Biochemist: The target is probable N-acetyltransferase 14 from Archaea.

Target sequence: MKINQIIFRPFRPEDVEDVLKIASSRFKEKYSSSLILQIYKYFPEGFLVAELEGEIVGYITAVPHYPTSLRVLMVAVKREHEGRGIGSQLMGRIETLAYMKGYSSVKLEVRQDNIRAIGFYRSRGYRTVGMIEHYYSDGSDAFIMEKPLNF

Starting minibinder: MLTKKEKMQILIKEARKIVKEYAKENKLNHANRTLAEVKADNLIHYYYEGEVKSREEFAKKMAALGDGNPYFKELFKLLAKKLEKLIEELKDA

Structure prediction before any mutation:
Amino acid sequence: MKINQIIFRPFRPEDVEDVLKIASSRFKEKYSSSLILQIYKYFPEGFLVAELEGEIVGYITAVPHYPTSLRVLMVAVKREHEGRGIGSQLMGRIETLAYMKGYSSVKLEVRQDNIRAIGFYRSRGYRTVGMIEHYYSDGSDAFIMEKPLNF
Amino acid sequence: MLTKKEKMQILIKEARKIVKEYAKENKLNHANRTLAEVKADNLIHYYYEGEVKSREEFAKKMAALGDGNPYFKELFKLLAKKLEKLIEELKDA
């Protein structure tokens, strides 16, 4: 029996092409290496990858949004590795970082028609607090979701 | 008379308008748009909380937020110019 161990670690610039490959397979939008590296440069602590046997299988990016929140910009897991709790672990690590750094909440945007992702965030304690019209390049709206960290 | 918080919100609203219009004209995806908005929001907060000491320093730092990204360079120059002017217009508001 093969023992699989997923390692969660900070992003390194050498990971950029692996992250882009996941992004292109999971998101309708096209992302560039310059965007990925700009996110990293802006807040390295908020950029984590999930690694399985040397392969990047998931990642999360988050940046501070002063004064109160840490804002998740992207979270993705390779389709063949879904259902293993990787997304939950990535989100949980960012939520812990936000709490330890004294942020009041974690915020994100999600496509209004992405019912699966909305359900995932709701199960983690996120609530819809707003909407941005025509947020995506195809004209789709985004829900703004927020999880308070201080009750 | 406008409070510091009210002036800050006016700048944030204008910054988001500029970013939205720029993103539409230049076909920036939502991730680039959001990162630009976050960067602008944060520097506006730093200015009104006193961490950025002058309008001139604010404009210089705002323009510099575009460094290293060709999509952001012109955007943050535009933001610096327009928001510096707006800060001056609101000085005695």

Structural biologist: All structures and outcomes here come from predicted complexes and their scores, not from measurements.

Biochemist: How does a binder variant with V38K and D41E fare?

Structural biologist: It scores far below the starting design, which remains the template, our running best. Both positions lie in binder helix 2, where V38 rests against target V63 and H65, and D41 hydrogen-bonds to that histidine. The variant cannot be placed reliably on the target. Burying a lysine's charge could be costly, but this pair does not separate the two substitutions.

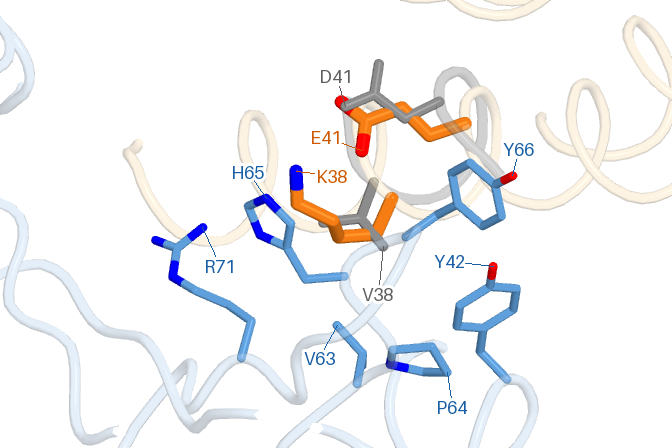
V38K and D41E near target V63, H65 and Y66, with old side chains gray, new ones orange and target residues blue. These views use one predicted model apiece and draw its polar contacts as dashes; some don't hold up in repeat predictions, and the text doesn't count them.

Biochemist: What about N42V, further along that helix?

Structural biologist: It is computed to be highly unfavorable. Binder N42 hydrogen-bonds to target Y42 and to the backbone of target P64 and Y66. Valine's side chain can make none of those bonds, which probably explains why no dependable binding arrangement emerges.

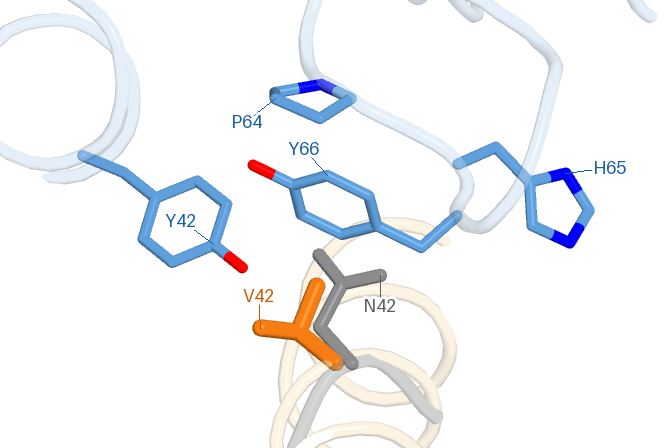
N42V beside target Y42, P64, H65 and Y66.

Biochemist: And L35A together with D41K?

Structural biologist: That variant underperforms badly in silico. In the template, binder L35 lies against target Q38, while D41 engages target H65. Alanine shortens the first side chain and lysine reverses the charge of the second. Either could matter, and the predicted complex is too uncertain to show new contacts.

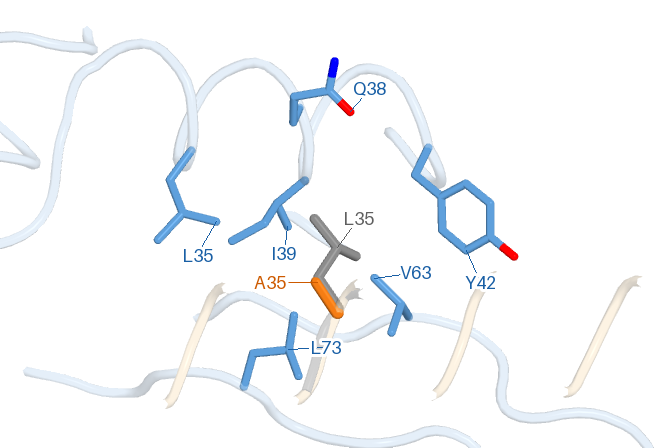
L35A, with the variant overlaid on the template's pose, near target L35, Q38 and I39.

Biochemist: What does N29E do in the loop before helix 2?

Structural biologist: It scores level with the template and is not kept. The asparagine hydrogen-bonds to the backbone of target K30, whereas glutamate only grazes that residue. This suggests that the bond contributes little.

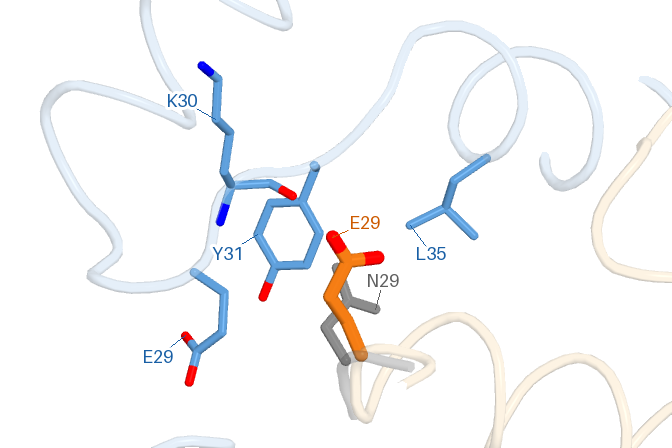
N29E alongside target E29, K30 and Y31.

Biochemist: How does D41Y compare?

Structural biologist: It is inferior by the score. Tyrosine still leans on target H65, but exchanges the aspartate's hydrogen bond to it for one to the backbone of target Y66. Binder V38 also loses contact with H65. The large ring may disturb the fit around the histidine, outweighing new contacts at binder N29 and H30.

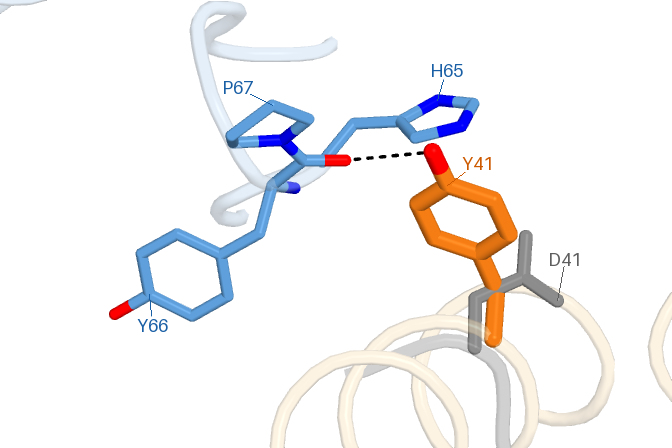
D41Y with target H65, Y66 and P67.

Biochemist: Suppose N29R is combined with N42D.

Structural biologist: The modelled interface deteriorates sharply, and the binder has no trustworthy placement. Aspartate resembles asparagine in shape but cannot donate hydrogen bonds, so it may be a poor partner for the target backbone at P64 and Y66. That would agree with N42V, although arginine, replacing the asparagine bonded to target K30, could contribute too.

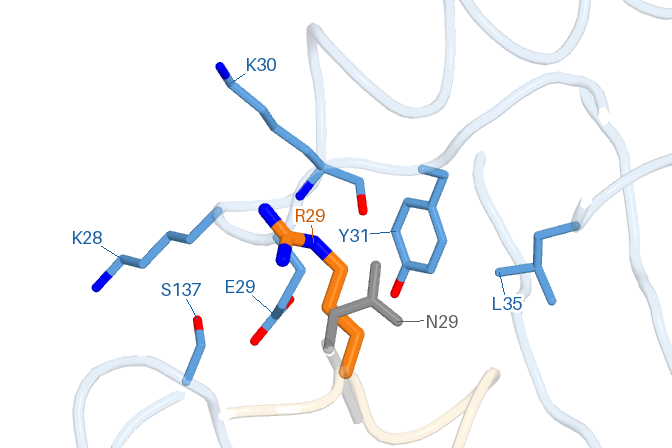
N29R near target K28, E29, K30 and Y31.

Biochemist: What happens with N29I and A31E?

Structural biologist: The score is essentially unchanged, so the template stays. Isoleucine gives up the backbone bond to target K30 and settles against target E29, Y31 and L35. At binder position 31, early in helix 2, glutamate keeps alanine's contact with target Y31, adds a hydrogen bond to it and reaches target M74. The added contacts bring no net benefit.

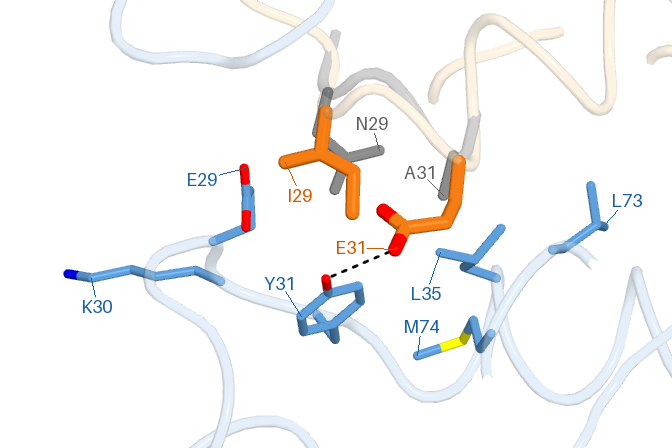
N29I and A31E among target E29, Y31, L35 and M74.

Biochemist: And L78I with E84K?

Structural biologist: The pair is computed to be neutral and is left out. Both positions are in binder helix 4, and neither makes persistent contact with the target before or after substitution, which may be why even a charge reversal is tolerated.

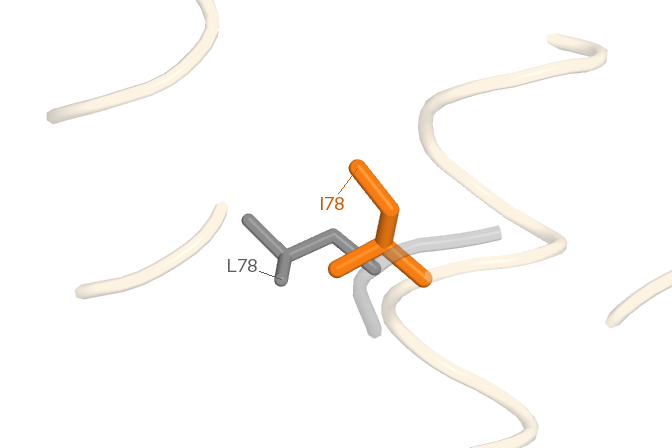
L78I, with no target residue near enough to draw.

Biochemist: What is the effect of L35D in the binder?

Structural biologist: It scores far below the template. Leucine's contact with target Q38 disappears, and aspartate finds no lasting partner. Binder N29 and R33 gain contacts with target E29 and Y135, respectively, without rescuing the variant. A short, charged side chain seems ill suited to a surface that leucine covers with hydrocarbon.

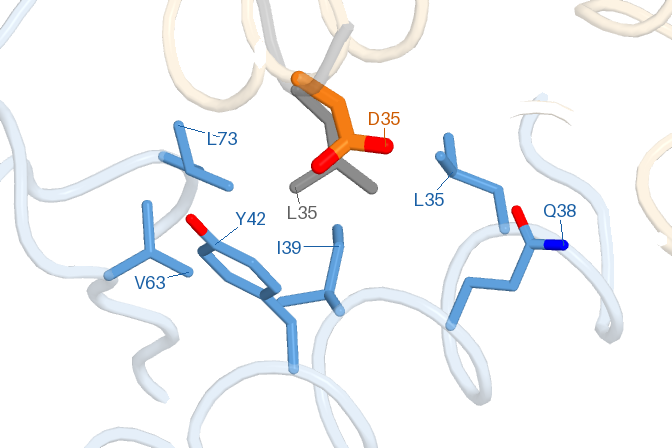
Binder L35D facing target L35, Q38, I39 and Y42.

Biochemist: How about T34A, one residue earlier?

Structural biologist: It outperforms the template in silico and takes its place. Threonine touches target L73 and hydrogen-bonds to target Y135, while alanine only brushes those residues and target R71. Nearby, binder N29 gains contacts with target E29 and Y31, and binder H30 trades packing against E29 for a backbone hydrogen bond. Removing the branched, polar side chain may let this end of the helix seat better.

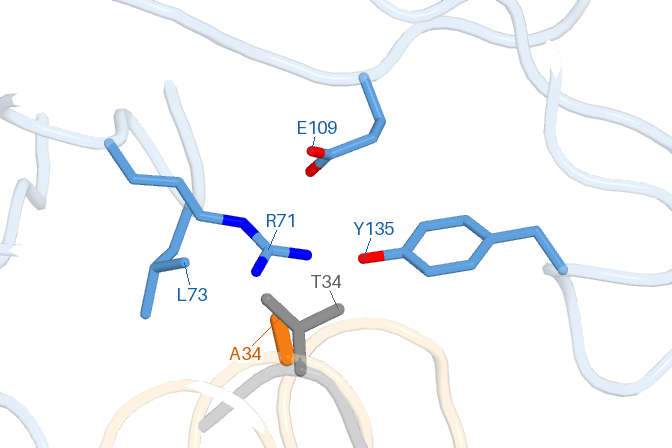
T34A near target R71, L73, E109 and Y135.

Biochemist: On that template, what does A34W do?

Structural biologist: It underperforms in silico, so alanine stays. Tryptophan reaches much further, lying against target V63, R71 and L73 and hydrogen-bonding to target E109. However, binder H30 loses its hydrogen bonds to target E29, and binder N29 loses contact with target Y31. The bulky ring may win its own contacts at its neighbors' expense.

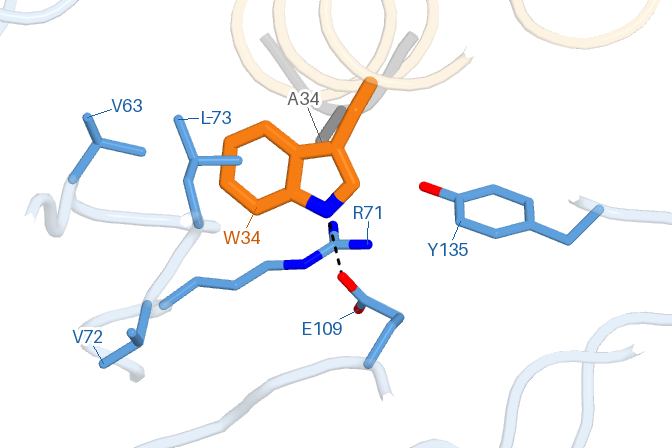
A34W among target V63, R71, L73 and E109.

Biochemist: What about N29G plus V38Q?

Structural biologist: That variant is far inferior by the score. Glycine retains only a faint contact with target E29, giving up K30 and Y31. Glutamine hydrogen-bonds to target H65 and R71, but valine's contact with target Y42 is gone, and binder D41 no longer engages H65. A longer polar residue may displace D41, while glycine may loosen the loop; their shares cannot be separated.

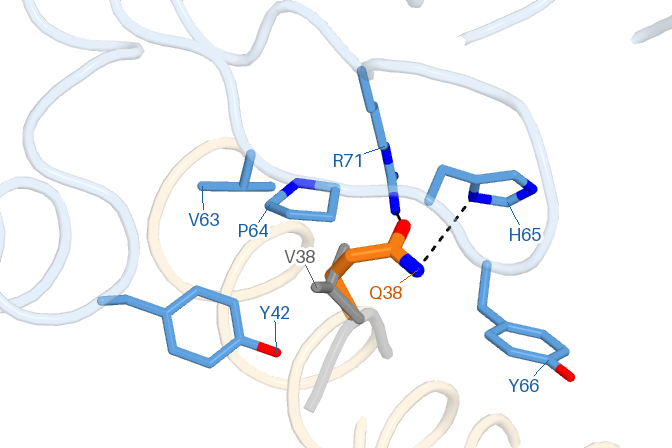
V38Q beside target V63, P64, H65 and R71.

Biochemist: How do A34F and E37K fare together?

Structural biologist: They score about the same as the template, and neither is carried forward. Phenylalanine makes fuller contact than alanine with target R71 and L73. One helical turn along, lysine forfeits binder E37's salt bridge with R71 and scarcely reaches target H65. A gain and a loss might cancel, or both might be small. Evidently, position 34 can accommodate a ring in this setting.

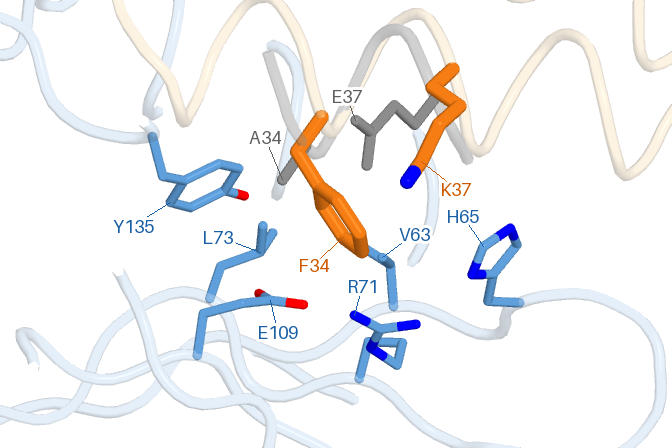
A34F and E37K with target H65, R71 and L73.

Biochemist: And D41E with L79M?

Structural biologist: The modelled interface holds steady, and the template is unchanged. Glutamate preserves aspartate's hydrogen bond and packing with target H65, while position 79 in binder helix 4 has no regular target partner either way. This tolerance points to V38K as the likelier problem in the earlier V38K and D41E pair, although the template differs.

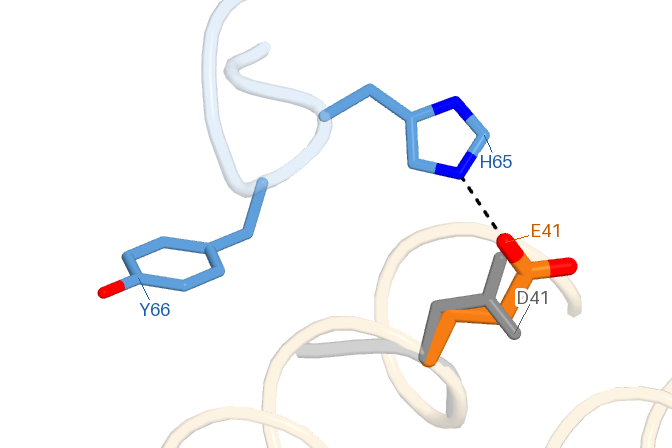
D41E next to target H65 and Y66.

Biochemist: What does K39M do in helix 2?

Structural biologist: It roughly ties with the template in silico and is not adopted. Methionine lies against target Y42 just as lysine does, so the positive charge appears dispensable. Elsewhere the changes are mixed: binder L65 and F72 gain contacts with target Q38, while binder H30 loses those with target Y31 and L73.

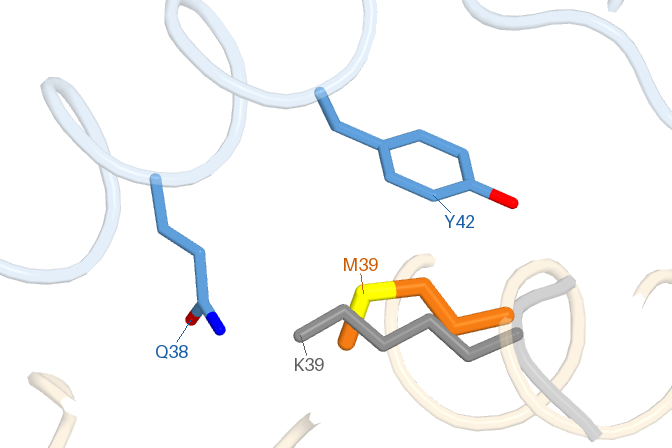
K39M beside target Q38 and Y42.

Biochemist: How does A31V compare?

Structural biologist: It is computed to be favorable, and joins T34A in the template. Alanine contacts only target Y31, whereas valine also reaches target L35 and M74. A somewhat larger nonpolar side chain plausibly fills this hydrophobic patch without the cost of burying a charge, which glutamate may have paid earlier. The gain comes even though binder H30 loses hydrogen bonds to target E29 and Y31, forming a backbone one to target Y135 instead.

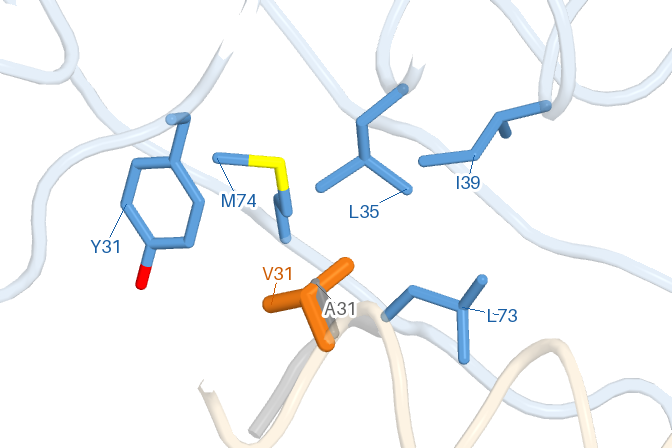
A31V among target Y31, L35 and M74.

Biochemist: And V38M?

Structural biologist: The modelled interface deteriorates severely. Methionine keeps valine's contacts with target V63 and H65, loses target Y42 and extends to target R71 and L73. Meanwhile, binder E37 loses its salt bridge with R71, and binder H30 and R33 lose contacts with target Y135. Since methionine is nonpolar, excess length is the likely trouble, which also fits the variants carrying lysine or glutamine here.

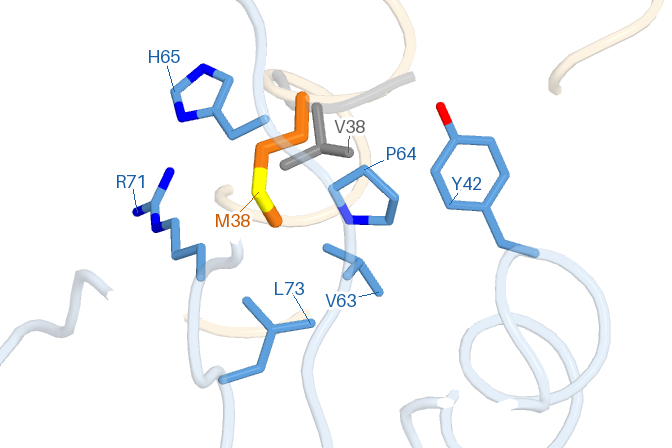
V38M near target V63, H65, R71 and L73.

Biochemist: What happens with K39L and F72L?

Structural biologist: The variant scores above the template and replaces it. Leucine 39 keeps lysine's contact with target Y42, offering the ring an uncharged surface. In a binder loop, L72 just skims target Q38, where F72 has no stable contact. The backbone hydrogen bond to Q38 passes from binder D67 to L65, and binder H30 regains hydrogen bonds to target E29. These shifts do not clearly explain the gain, and neither substitution can be credited alone.

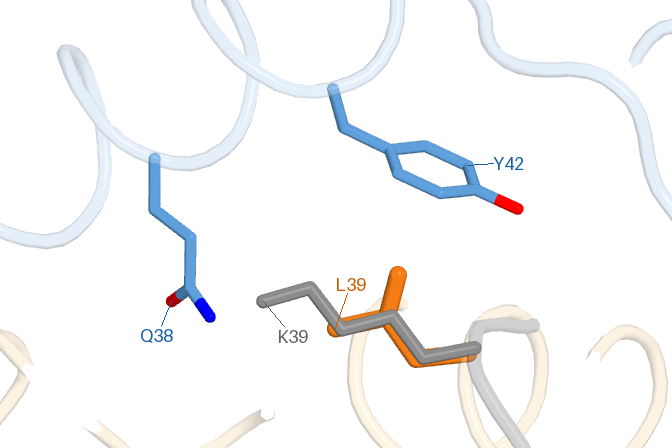
K39L with target Q38 and Y42.

Biochemist: Which design ranks highest overall?

Structural biologist: The one carrying A31V, T34A, K39L and F72L. It scores far above the start, and its interface is predicted with confidence.

Its sequence is: MLTKKEKMQILIKEARKIVKEYAKENKLNHVNRALAEVLADNLIHYYYEGEVKSREEFAKKMAALGDGNPYLKELFKLLAKKLEKLIEELKDA

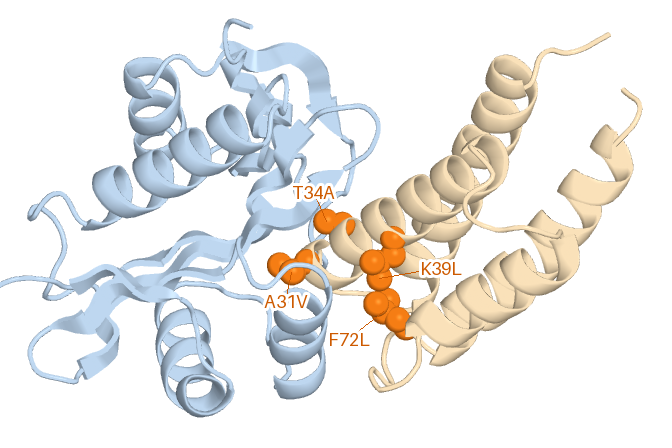
The whole final complex, with the target pale blue, the binder pale orange and side chains that differ from the start as orange spheres.

Biochemist: What does this target want from a binder, then?

Structural biologist: The predictions favor an interface carried by binder helix 2, with nonpolar side chains of well-matched size. That means valine at 31 against target Y31, L35 and M74, leucine at 35 against target Q38 and I39, and a compact valine at 38 against target V63 and H65. Alanine suffices at 34, and leucine at 39, favored in company with L72, covers target Y42.

Among polar contacts, they favor asparagine at binder position 42, bonding to target Y42 and the backbone of P64 and Y66, and an acidic residue at 41 for target H65. The best design also keeps binder H30 against target E29, Y135 and Y136, and binder E37 paired with target R71. Binder position 29 and the sampled sites in helix 4 appear more forgiving.

The predictions argue against longer side chains at binder position 38, aspartate at 35, threonine or tryptophan at 34, tyrosine at 41 and loss of the amide at 42. They favor side chains that fit while leaving their neighbors' interactions intact, even over those that touch more of the target.